# Side-chain substitutions in a minibinder for a PfpI-family protease

The target was an intracellular protease of the PfpI family from Eubacteriales.

Target sequence: MRYQGKRVAIIVDTGTHDHEFWFPYYRFLEEGAQVVVAGLESGQVLGEGVNGKDGLPIPVDCKIDELRAEEIDLLFLPGGIYGPLRLRMHQPLIELVRACHARGTLICSICHAPWILISAGLVRGRTIACPPDIAVDIENAGGVPTEEPAVLDKGVLSSVYFGRLPEMFALLNQNWPV

Starting binder sequence: SREELLRVIVSLLFILQKIHIKYATDEEYKLFAEFIKGALKAKSAKELAKIAREAWDKYGKQFPDYAELFEEVFKKVQ

Structure prediction before any mutation:
């Protein structure tokens, strides 16, 4: 199994995009990763479905402030709208993202999750794949937005949206794990 | 086995990626939701494949070009 023995943290809130949570969740598990799902509180949150409609319940294993960066081999940040908007304001997550990056943990970002990267100070000097509707946010934060399906730049792997998840994982698999 | 179950759900989700890129309809999302509920409920790959086939029969008729891809997944689970 490609990810055997690797520890993946996926960060969620109400409004996390369903496809951008569930596809990576099962893809990491299928290849042997240990996956922890973390949020503001343990229990469940409600995902974002299509066209802004409510999605599926997403199980949450623990609180974000219970995670330690040294126990995470990959940090995965799904998109959506409301999920990333709330999460970017959550200081324990911002500290976790910075700590993970500082120790060389791969940070994966998809869709609007780059709002979290902006809050963590990880956009400046990087090319970030993102939807065009937040390209100006990336530029204003000192990064270079792109609509390439996936980009890996200085420890941040980004992808535009859930329709590019296959390309995102293809690039991931070329570069992680060793 | 759990590994076989996980391979089935990932295979189903890969096919749905193709449908969604092209169509983005309510029926695609209904398939997605049923596949996820099935993956959470099923005790085996065979049980998941049965749930997924029932969902496909209900919501998948709009996507005839993808029927053979799903049948390939269902055939592998015997």
């Amino acid at each position: 199994m490609r990810y055997q023995g690797k520890r993946v943290a996926i960060i969620v809130d109400t409004g996390t995009h369903d496809h951008e949570f569930w596809f990576p969740y099962y893809r990491f598990l299928e290849e042997g990763a240990q996956v922890v799902v973390a949020g503001l509180e343990s229990g469940q949150v409600l995902g974002e479905g299509v066209n802004g409609k409510d999605g599926l319940p997403i199980p949450v294993d623990c609180k974000i402030d219970e995670l330690r960066a040294e126990e995470i081999d990959l940090l995965f940040l799904p998109g959506g709208i409301y999920g990333p908007l709330r999460l970017r304001m959550h200081q324990p997550l911002i500290e976790l993202v910075r700590a993970c990056h500082a120790r060389g943990t791969l940070i994966c970002s998809i869709c609007h999750a780059p709002w979290i990267l902006i809050s963590a100070g990880l956009v400046r000097g990087r090319t970030i794949a993102c939807p065009p509707d937040i390209a100006v946010d990336i530029e204003n934060a000192g990064g270079v937005p792109t609509e390439e399906p996936a980009v890996l730049d200085k420890g941040v792997l980004s992808s535009v949206y859930f329709g590019r998840l296959p390309e995102m994982f293809a690039l991931l698999n070329q570069n992680w794990p060793v | 086995s759990r590994e076989e179950l996980l391979r089935v759900i990932v295979s189903l989700l890969f096919i749905l990626q193709k449908i969604h890129i092209k169509y983005a309809t309510d029926e695609e999302y209904k398939l997605f939701a049923e596949f996820i509920k099935g993956a959470l409920k099923a005790k085996s790959a065979k049980e998941l494949a049965k749930i997924a086939r029932e969902a496909w029969d209900k919501y998948g008729k709009q996507f005839p070009d993808y029927a053979e891809l799903f049948e390939e997944v269902f055939k592998k689970v015997q």

All structures and binding outcomes described here are computational predictions, and none was measured experimentally.

## Design 1: I21→V

I21→V, in the binder's first helix, gave a predicted gain over the starting design. Isoleucine and valine both rested against G163 in a target loop, and binder H20 acquired a contact with target V50. Valine is similarly branched but one carbon shorter, which may have let this end of the helix sit more comfortably against the loop. The substitution was carried forward, and this design became the current lead.

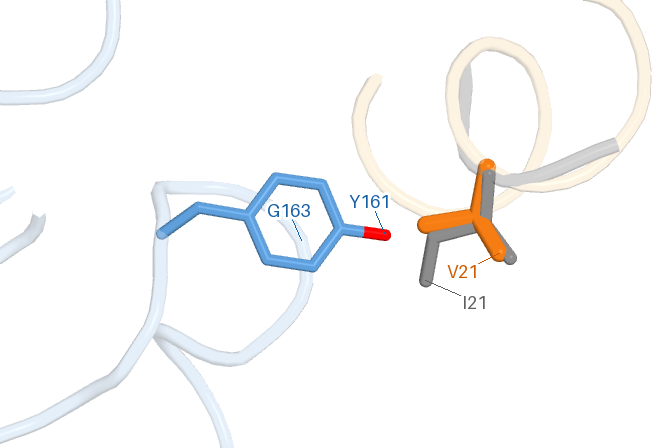
I21→V near target Y161 and G163, with the old side chain in gray, the new one in orange and target residues in blue. Throughout, dashed lines are the polar contacts of just the one model drawn; some don't hold up in repeat predictions, and the text doesn't count them.

## Design 2: E3→Q

With E3→Q, near the start of helix 1, the design ranked about level with the current lead. Glutamine preserved the contact with target M1 and added a hydrogen bond to the backbone of target E30. A bond near the interface edge competes with water, which may be why it brought no clear benefit. E3 was retained.

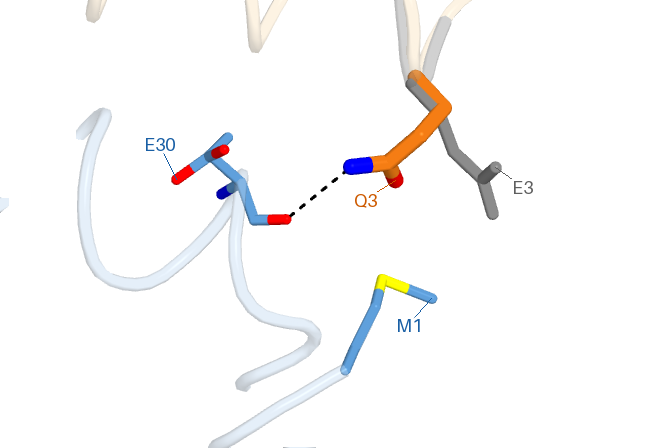
E3→Q beside target M1 and E30.

## Design 3: K37→D

The helix 2 substitution K37→D left the ranking essentially unchanged. Lysine had only grazed target L56, and aspartate made no lasting contact with the target, while binder V10 picked up target F23. Tolerance of a charge reversal suggested that position 37 contributed little to predicted binding. The current lead stood.

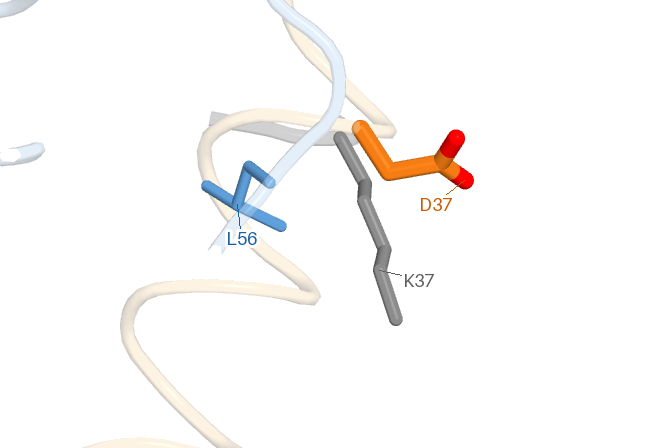
K37→D near target L56.

## Design 4: R2→V, V10→R and D26→Y

Combining R2→V, V10→R and D26→Y produced a large predicted loss. In helix 1, binder V10 had nestled among target Y26, R27 and E30. Arginine formed salt bridges with target E30 and E31, but it left Y26 and placed a positive charge near target R27. In helix 2, tyrosine exchanged the salt bridge to target K53 for contact with target V50. Position 2 lost only a marginal contact with target L29.

Elsewhere, binder F14 parted from target P166 and binder H20 from target V50, although binder Q17, F32 and K37 gained contacts. A long, charged residue in the snug valine site was a plausible cause of the loss, but its effect was not isolated. All three substitutions were dropped.

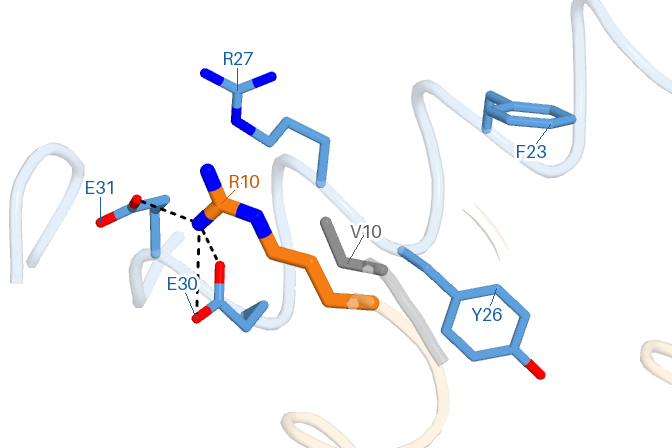
V10→R among target F23, Y26, R27, E30 and E31.

## Design 5: A24→M

A24→M, in the loop between the first two binder helices, scored below the current lead. Alanine had lightly brushed target N51, whereas methionine found no stable partner on the target. So small a change in contacts did not explain the loss, and alanine was kept.

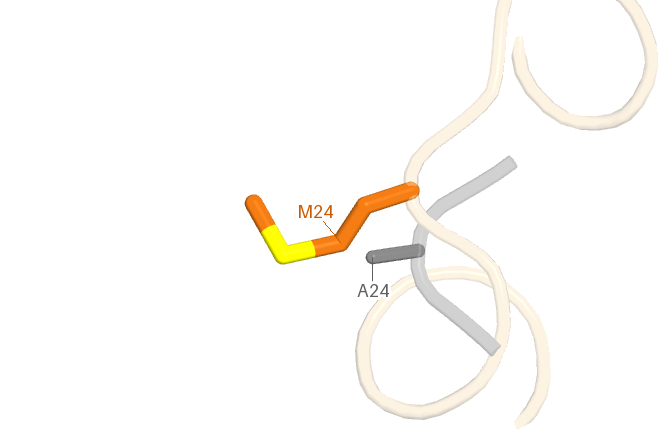
A24→M, with no target residue near enough to be shown.

## Design 6: V10→W

On its own, V10→W ranked worse than the current lead. Tryptophan stayed against target R27 and E30 and reached F23, but gave up Y26. As in design 4, the binder's F14 lost target P166 and its H20 lost target V50, while its Q17 gained target F162 and its F32 gained target F23. The recurring pattern suggested that bulk at position 10 altered the seating of helix 1, even when the side chain was uncharged. Valine remained in place.

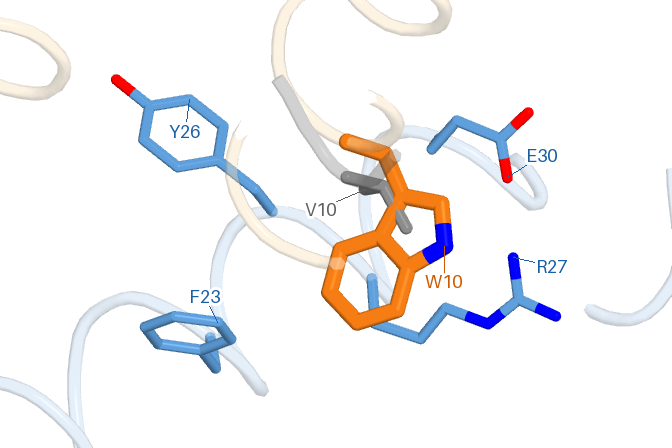
V10→W against target F23, Y26, R27 and E30.

## Design 7: F14→Y, Q17→F and K37→F

A predicted loss followed the combination of F14→Y, Q17→F and K37→F. Tyrosine at binder position 14 kept the contacts with target F23 and P166. One turn along helix 1, phenylalanine met target F23 in place of the hydrogen bond that Q17 made to the target G163 backbone in the current lead. Binder F37 lay against target L56 and P57.

The added aromatic contacts thus brought no net benefit. Crowding around target F23, or the cost of burying the tyrosine hydroxyl, could have been responsible, but the effects could not be separated. None of the substitutions was kept.

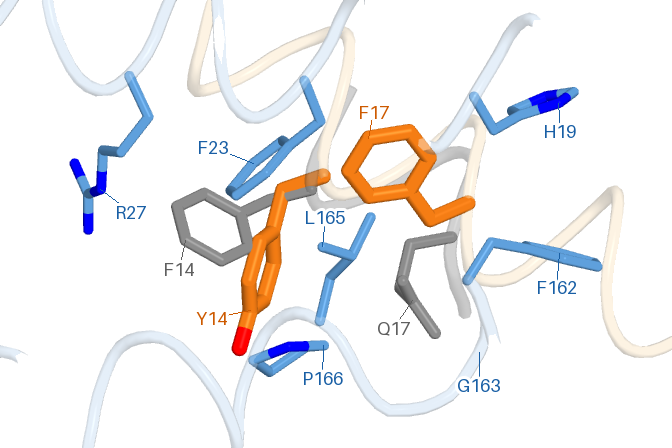
Q17→F and F14→Y near target F23, G163 and P166.

## Design 8: I9→Y

I9→Y, in helix 1, scored far below the current lead. Both side chains contacted target Y26, so the identity of the partner did not account for the drop. One possibility was that the long, rigid tyrosine fitted poorly in a space suited to a compact aliphatic residue. I9 was retained.

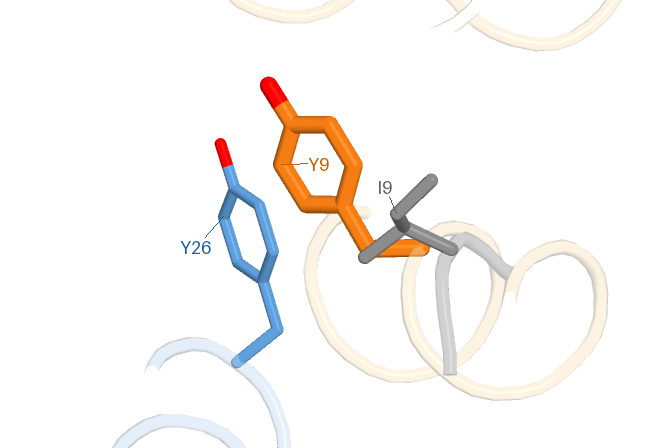
I9→Y beside target Y26.

## Design 9: E3→D, R7→I and I36→L

The design carrying E3→D, R7→I and I36→L ranked far worse than the current lead. The binder shifted on the target. Its residue 3 moved from target M1 to F23 and P166 and formed a salt bridge with R27. Its residue 7 left target E30 for F23 and a backbone hydrogen bond to H19.

In helix 2, I36 had touched target W22, Y26 and L56, but leucine held none of these. Binder F32 also lost target W22, binder H20 lost target V50, and the salt bridge from binder D26 to target K53 broke. The new polar contacts apparently could not replace the original packing. Which substitution drove the shift was unclear, and all were discarded.

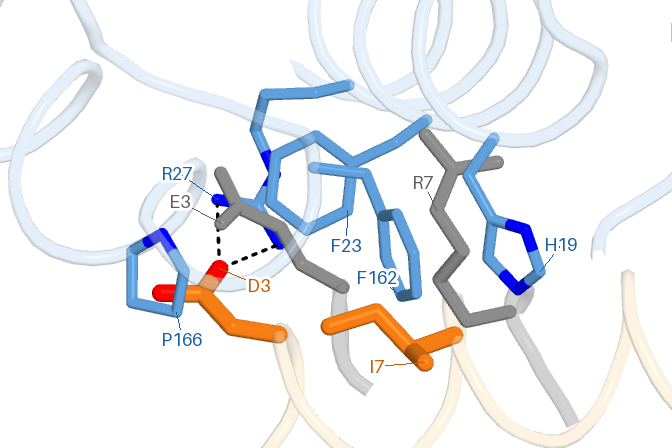
R7→I and E3→D near target H19, F23, R27 and P166, with the previous binder superimposed on the new pose.

## Design 10: E28→Q

E28→Q, in helix 2, made no appreciable difference to the ranking. A faint contact with target H19 gave way to an equally faint one with target V50. Binder H20 gained a hydrogen bond to target H19, and binder R7 lost touch with target E30. The negative charge at position 28 therefore seemed dispensable, but the current lead was not replaced.

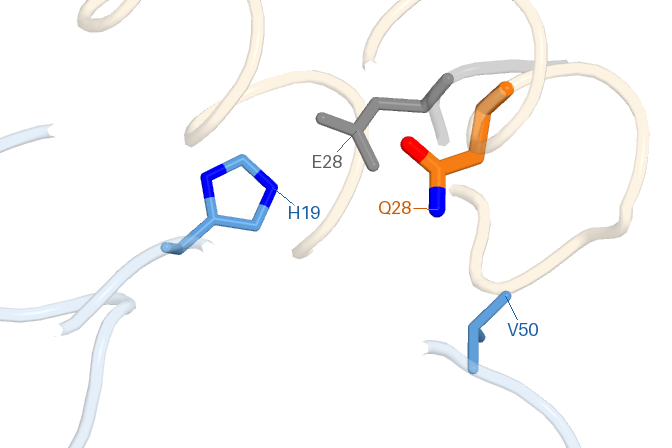
E28→Q near target H19 and V50.

## Design 11: D26→Q

After D26→Q, the design scored on a par with the current lead. The salt bridge from helix 2 to target K53 disappeared, and glutamine only skimmed target V50 and K53. Ion pairs exposed to water often contribute little, which may have been the case here. The substitution was not adopted.

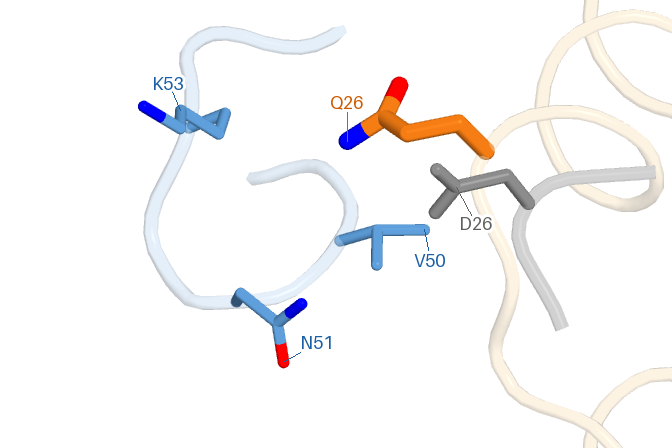
D26→Q near target V50, N51 and K53.

## Design 12: D26→S

D26→S yielded neither a predicted gain nor a predicted loss. Serine made no persistent target contact, so the salt bridge to target K53 was again absent. Binder V10 gained target F23, and binder H20 lost target V50. Together with design 11, this indicated that the salt bridge was not required. D26 stayed in the current lead.

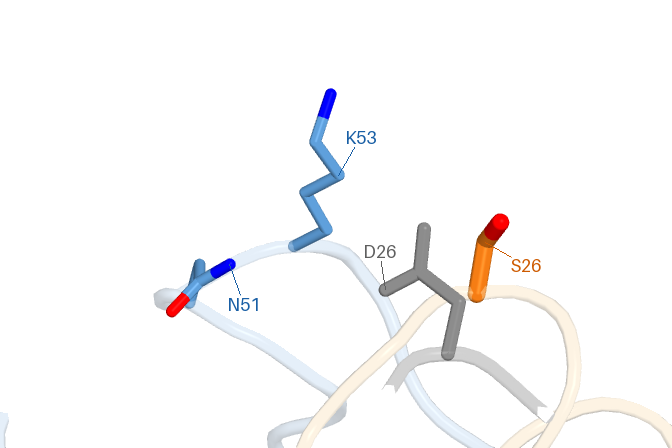
D26→S near target N51 and K53.

## Design 13: R2→L, V10→Y and Y29→F

R2→L, V10→Y and Y29→F together caused a large predicted loss. The binder could not be placed reliably, leaving only the former contacts to interpret. In helix 2, binder Y29 had hydrogen-bonded to target D18 and lain against target G49 and V50, and phenylalanine lacks the hydroxyl for that bond. Tyrosine at position 10 added bulk where tryptophan had already been unfavorable. Either seemed a likelier cause than the change at peripheral R2, though neither was isolated. The set was rejected.

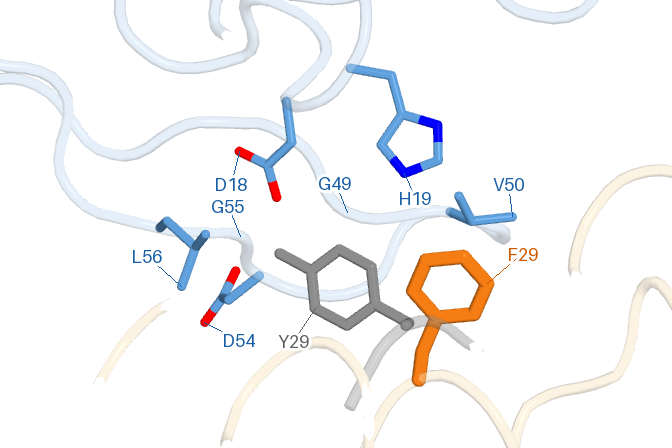
Y29→F with target D18, H19, G49 and V50.

## Design 14: R2→T, Q17→S and F32→S

With R2→T, Q17→S and F32→S, the design ranked about the same as the current lead. The pose nevertheless changed. Binder F32, in helix 2, had contacted target D18, H19, W22 and L56, whereas serine touched only V50. Binder S17 hydrogen-bonded to target H19 and the F162 backbone and sat against G163 and P166. T2 stayed clear of the target.

Binder L13 gained target W22 and a backbone hydrogen bond to H19, and binder V10 gained target F23, while binder E3, R7 and H20 lost contacts. The reseating of helix 1 may have compensated for the missing ring, so this did not show that F32 was dispensable in the original pose. The current lead was kept.

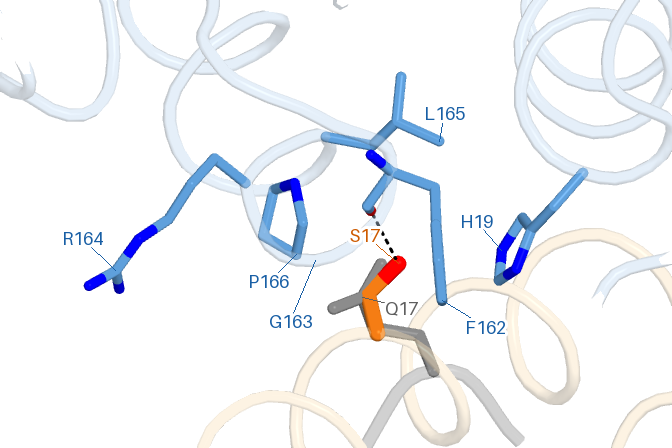
Q17→S near target H19, F162, G163 and P166.

## Design 15: R2→A, R7→I and A39→V

The combination of R2→A, R7→I and A39→V scored far below the current lead. No dependable binding arrangement emerged. Binder R7 had rested on target E30, and binder A39, in helix 2, on target Y26, where a branched valine may have lacked room. R7→I had also appeared in design 9, another large loss, but was never tested alone. None of the three was carried forward.

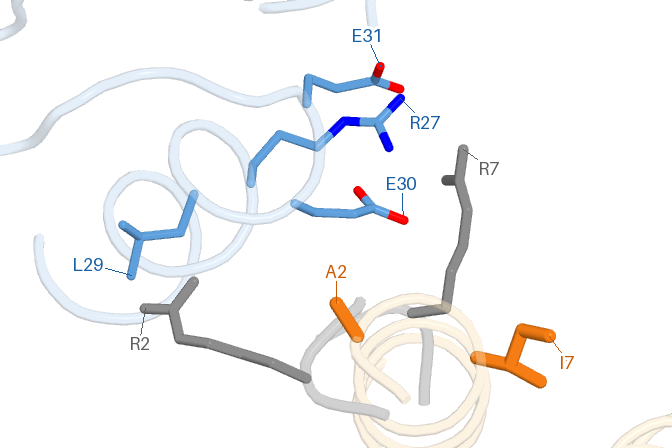
R7→I and R2→A near target R27, L29, E30 and E31, with the variant superimposed on the earlier design's pose.

## Design 16: R7→Y, F32→Q and A39→F

A large predicted loss resulted from R7→Y, F32→Q and A39→F. The model again gave no trustworthy placement. Glutamine replaced the ring that had lain against target W22 and L56, and large aromatics replaced the binder residues facing target E30 and Y26. Lost hydrophobic packing and crowding were both plausible explanations, and the current lead remained unchanged.

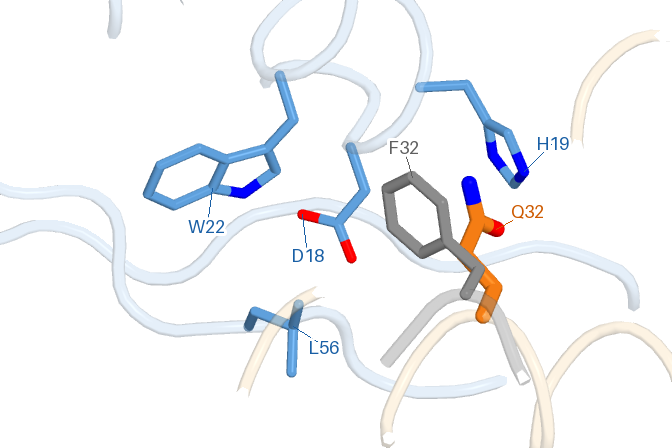
F32→Q near target D18, H19, W22 and L56, with the variant superimposed on the earlier design's pose.

## Design 17: Q17→I, E28→D and L48→Y

Q17→I, E28→D and L48→Y together ranked better than the current lead. Binder I17 exchanged the hydrogen bond to the target G163 backbone for nonpolar contacts with target F23, F162 and L165, and binder V10 also reached F23. Binder D28 lost the slight contact with target H19. Position 48, in helix 3, had no sustained target contact before or after.

Isoleucine fitting this hydrophobic patch was the most direct explanation, although effects of the other two substitutions could not be excluded. All three were carried forward.

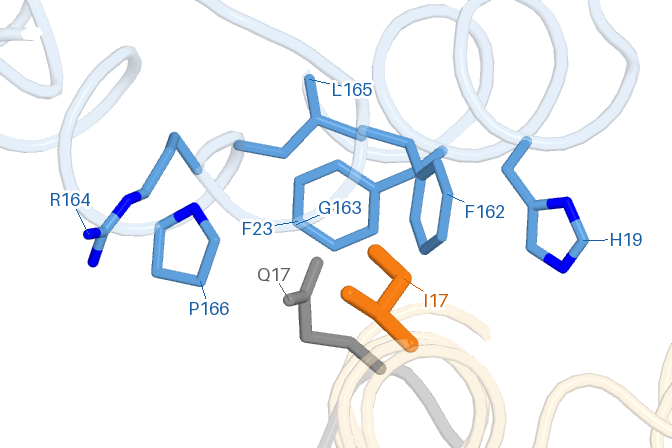
Q17→I with target F23, F162, G163 and L165.

## Best design and the target's preferences

Design 17 was the best overall, carrying Q17→I, I21→V, E28→D and L48→Y. It ranked better than the starting binder, and its interface was predicted with confidence.

Final binder sequence: SREELLRVIVSLLFILIKIHVKYATDEDYKLFAEFIKGALKAKSAKEYAKIAREAWDKYGKQFPDYAELFEEVFKKVQ

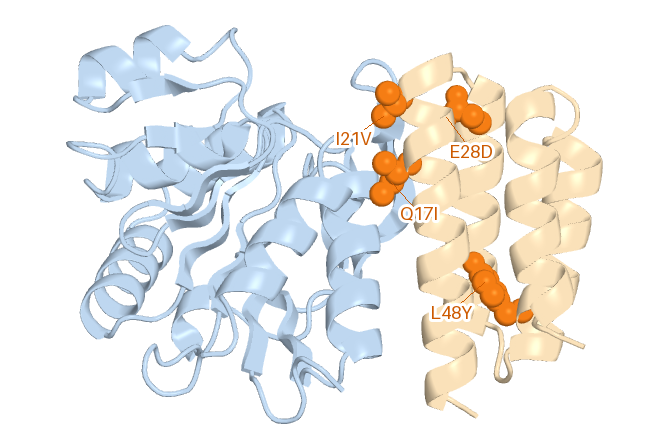
The final complex, with the target in pale blue, the binder in pale orange and side chains that differ from the start as orange spheres.

The predictions favored a closely fitted, largely hydrophobic face built from two binder helices. In helix 1, L6, I9, V10, L13 and F14 covered the target helix bearing F23, Y26, R27 and E30, while I17, H20 and V21 met the target region around F162. Compact aliphatic side chains were preferred at binder positions 9, 10 and 21. Isoleucine appeared suitable at 17, although it was tested only in combination.

In helix 2, aromatic F32 and aliphatic A33, I36, A39 and L40 covered target W22, Y26 and L56, and Y29 supplied a hydrogen bond to target D18. The case for preserving these residues rested on their modelled contacts and, for some, on combined substitutions.

The predictions argued against large aromatics at binder positions 9 and 10 and methionine at 24, and less directly against arginine at 10, replacement of R7 and extra bulk at 39. Polar substitutions at peripheral positions 3, 26, 28 and 37 made little difference when tested singly. Overall, this target favored side chains sized to its nonpolar surface over added bulk or extra polar bonds at the rim.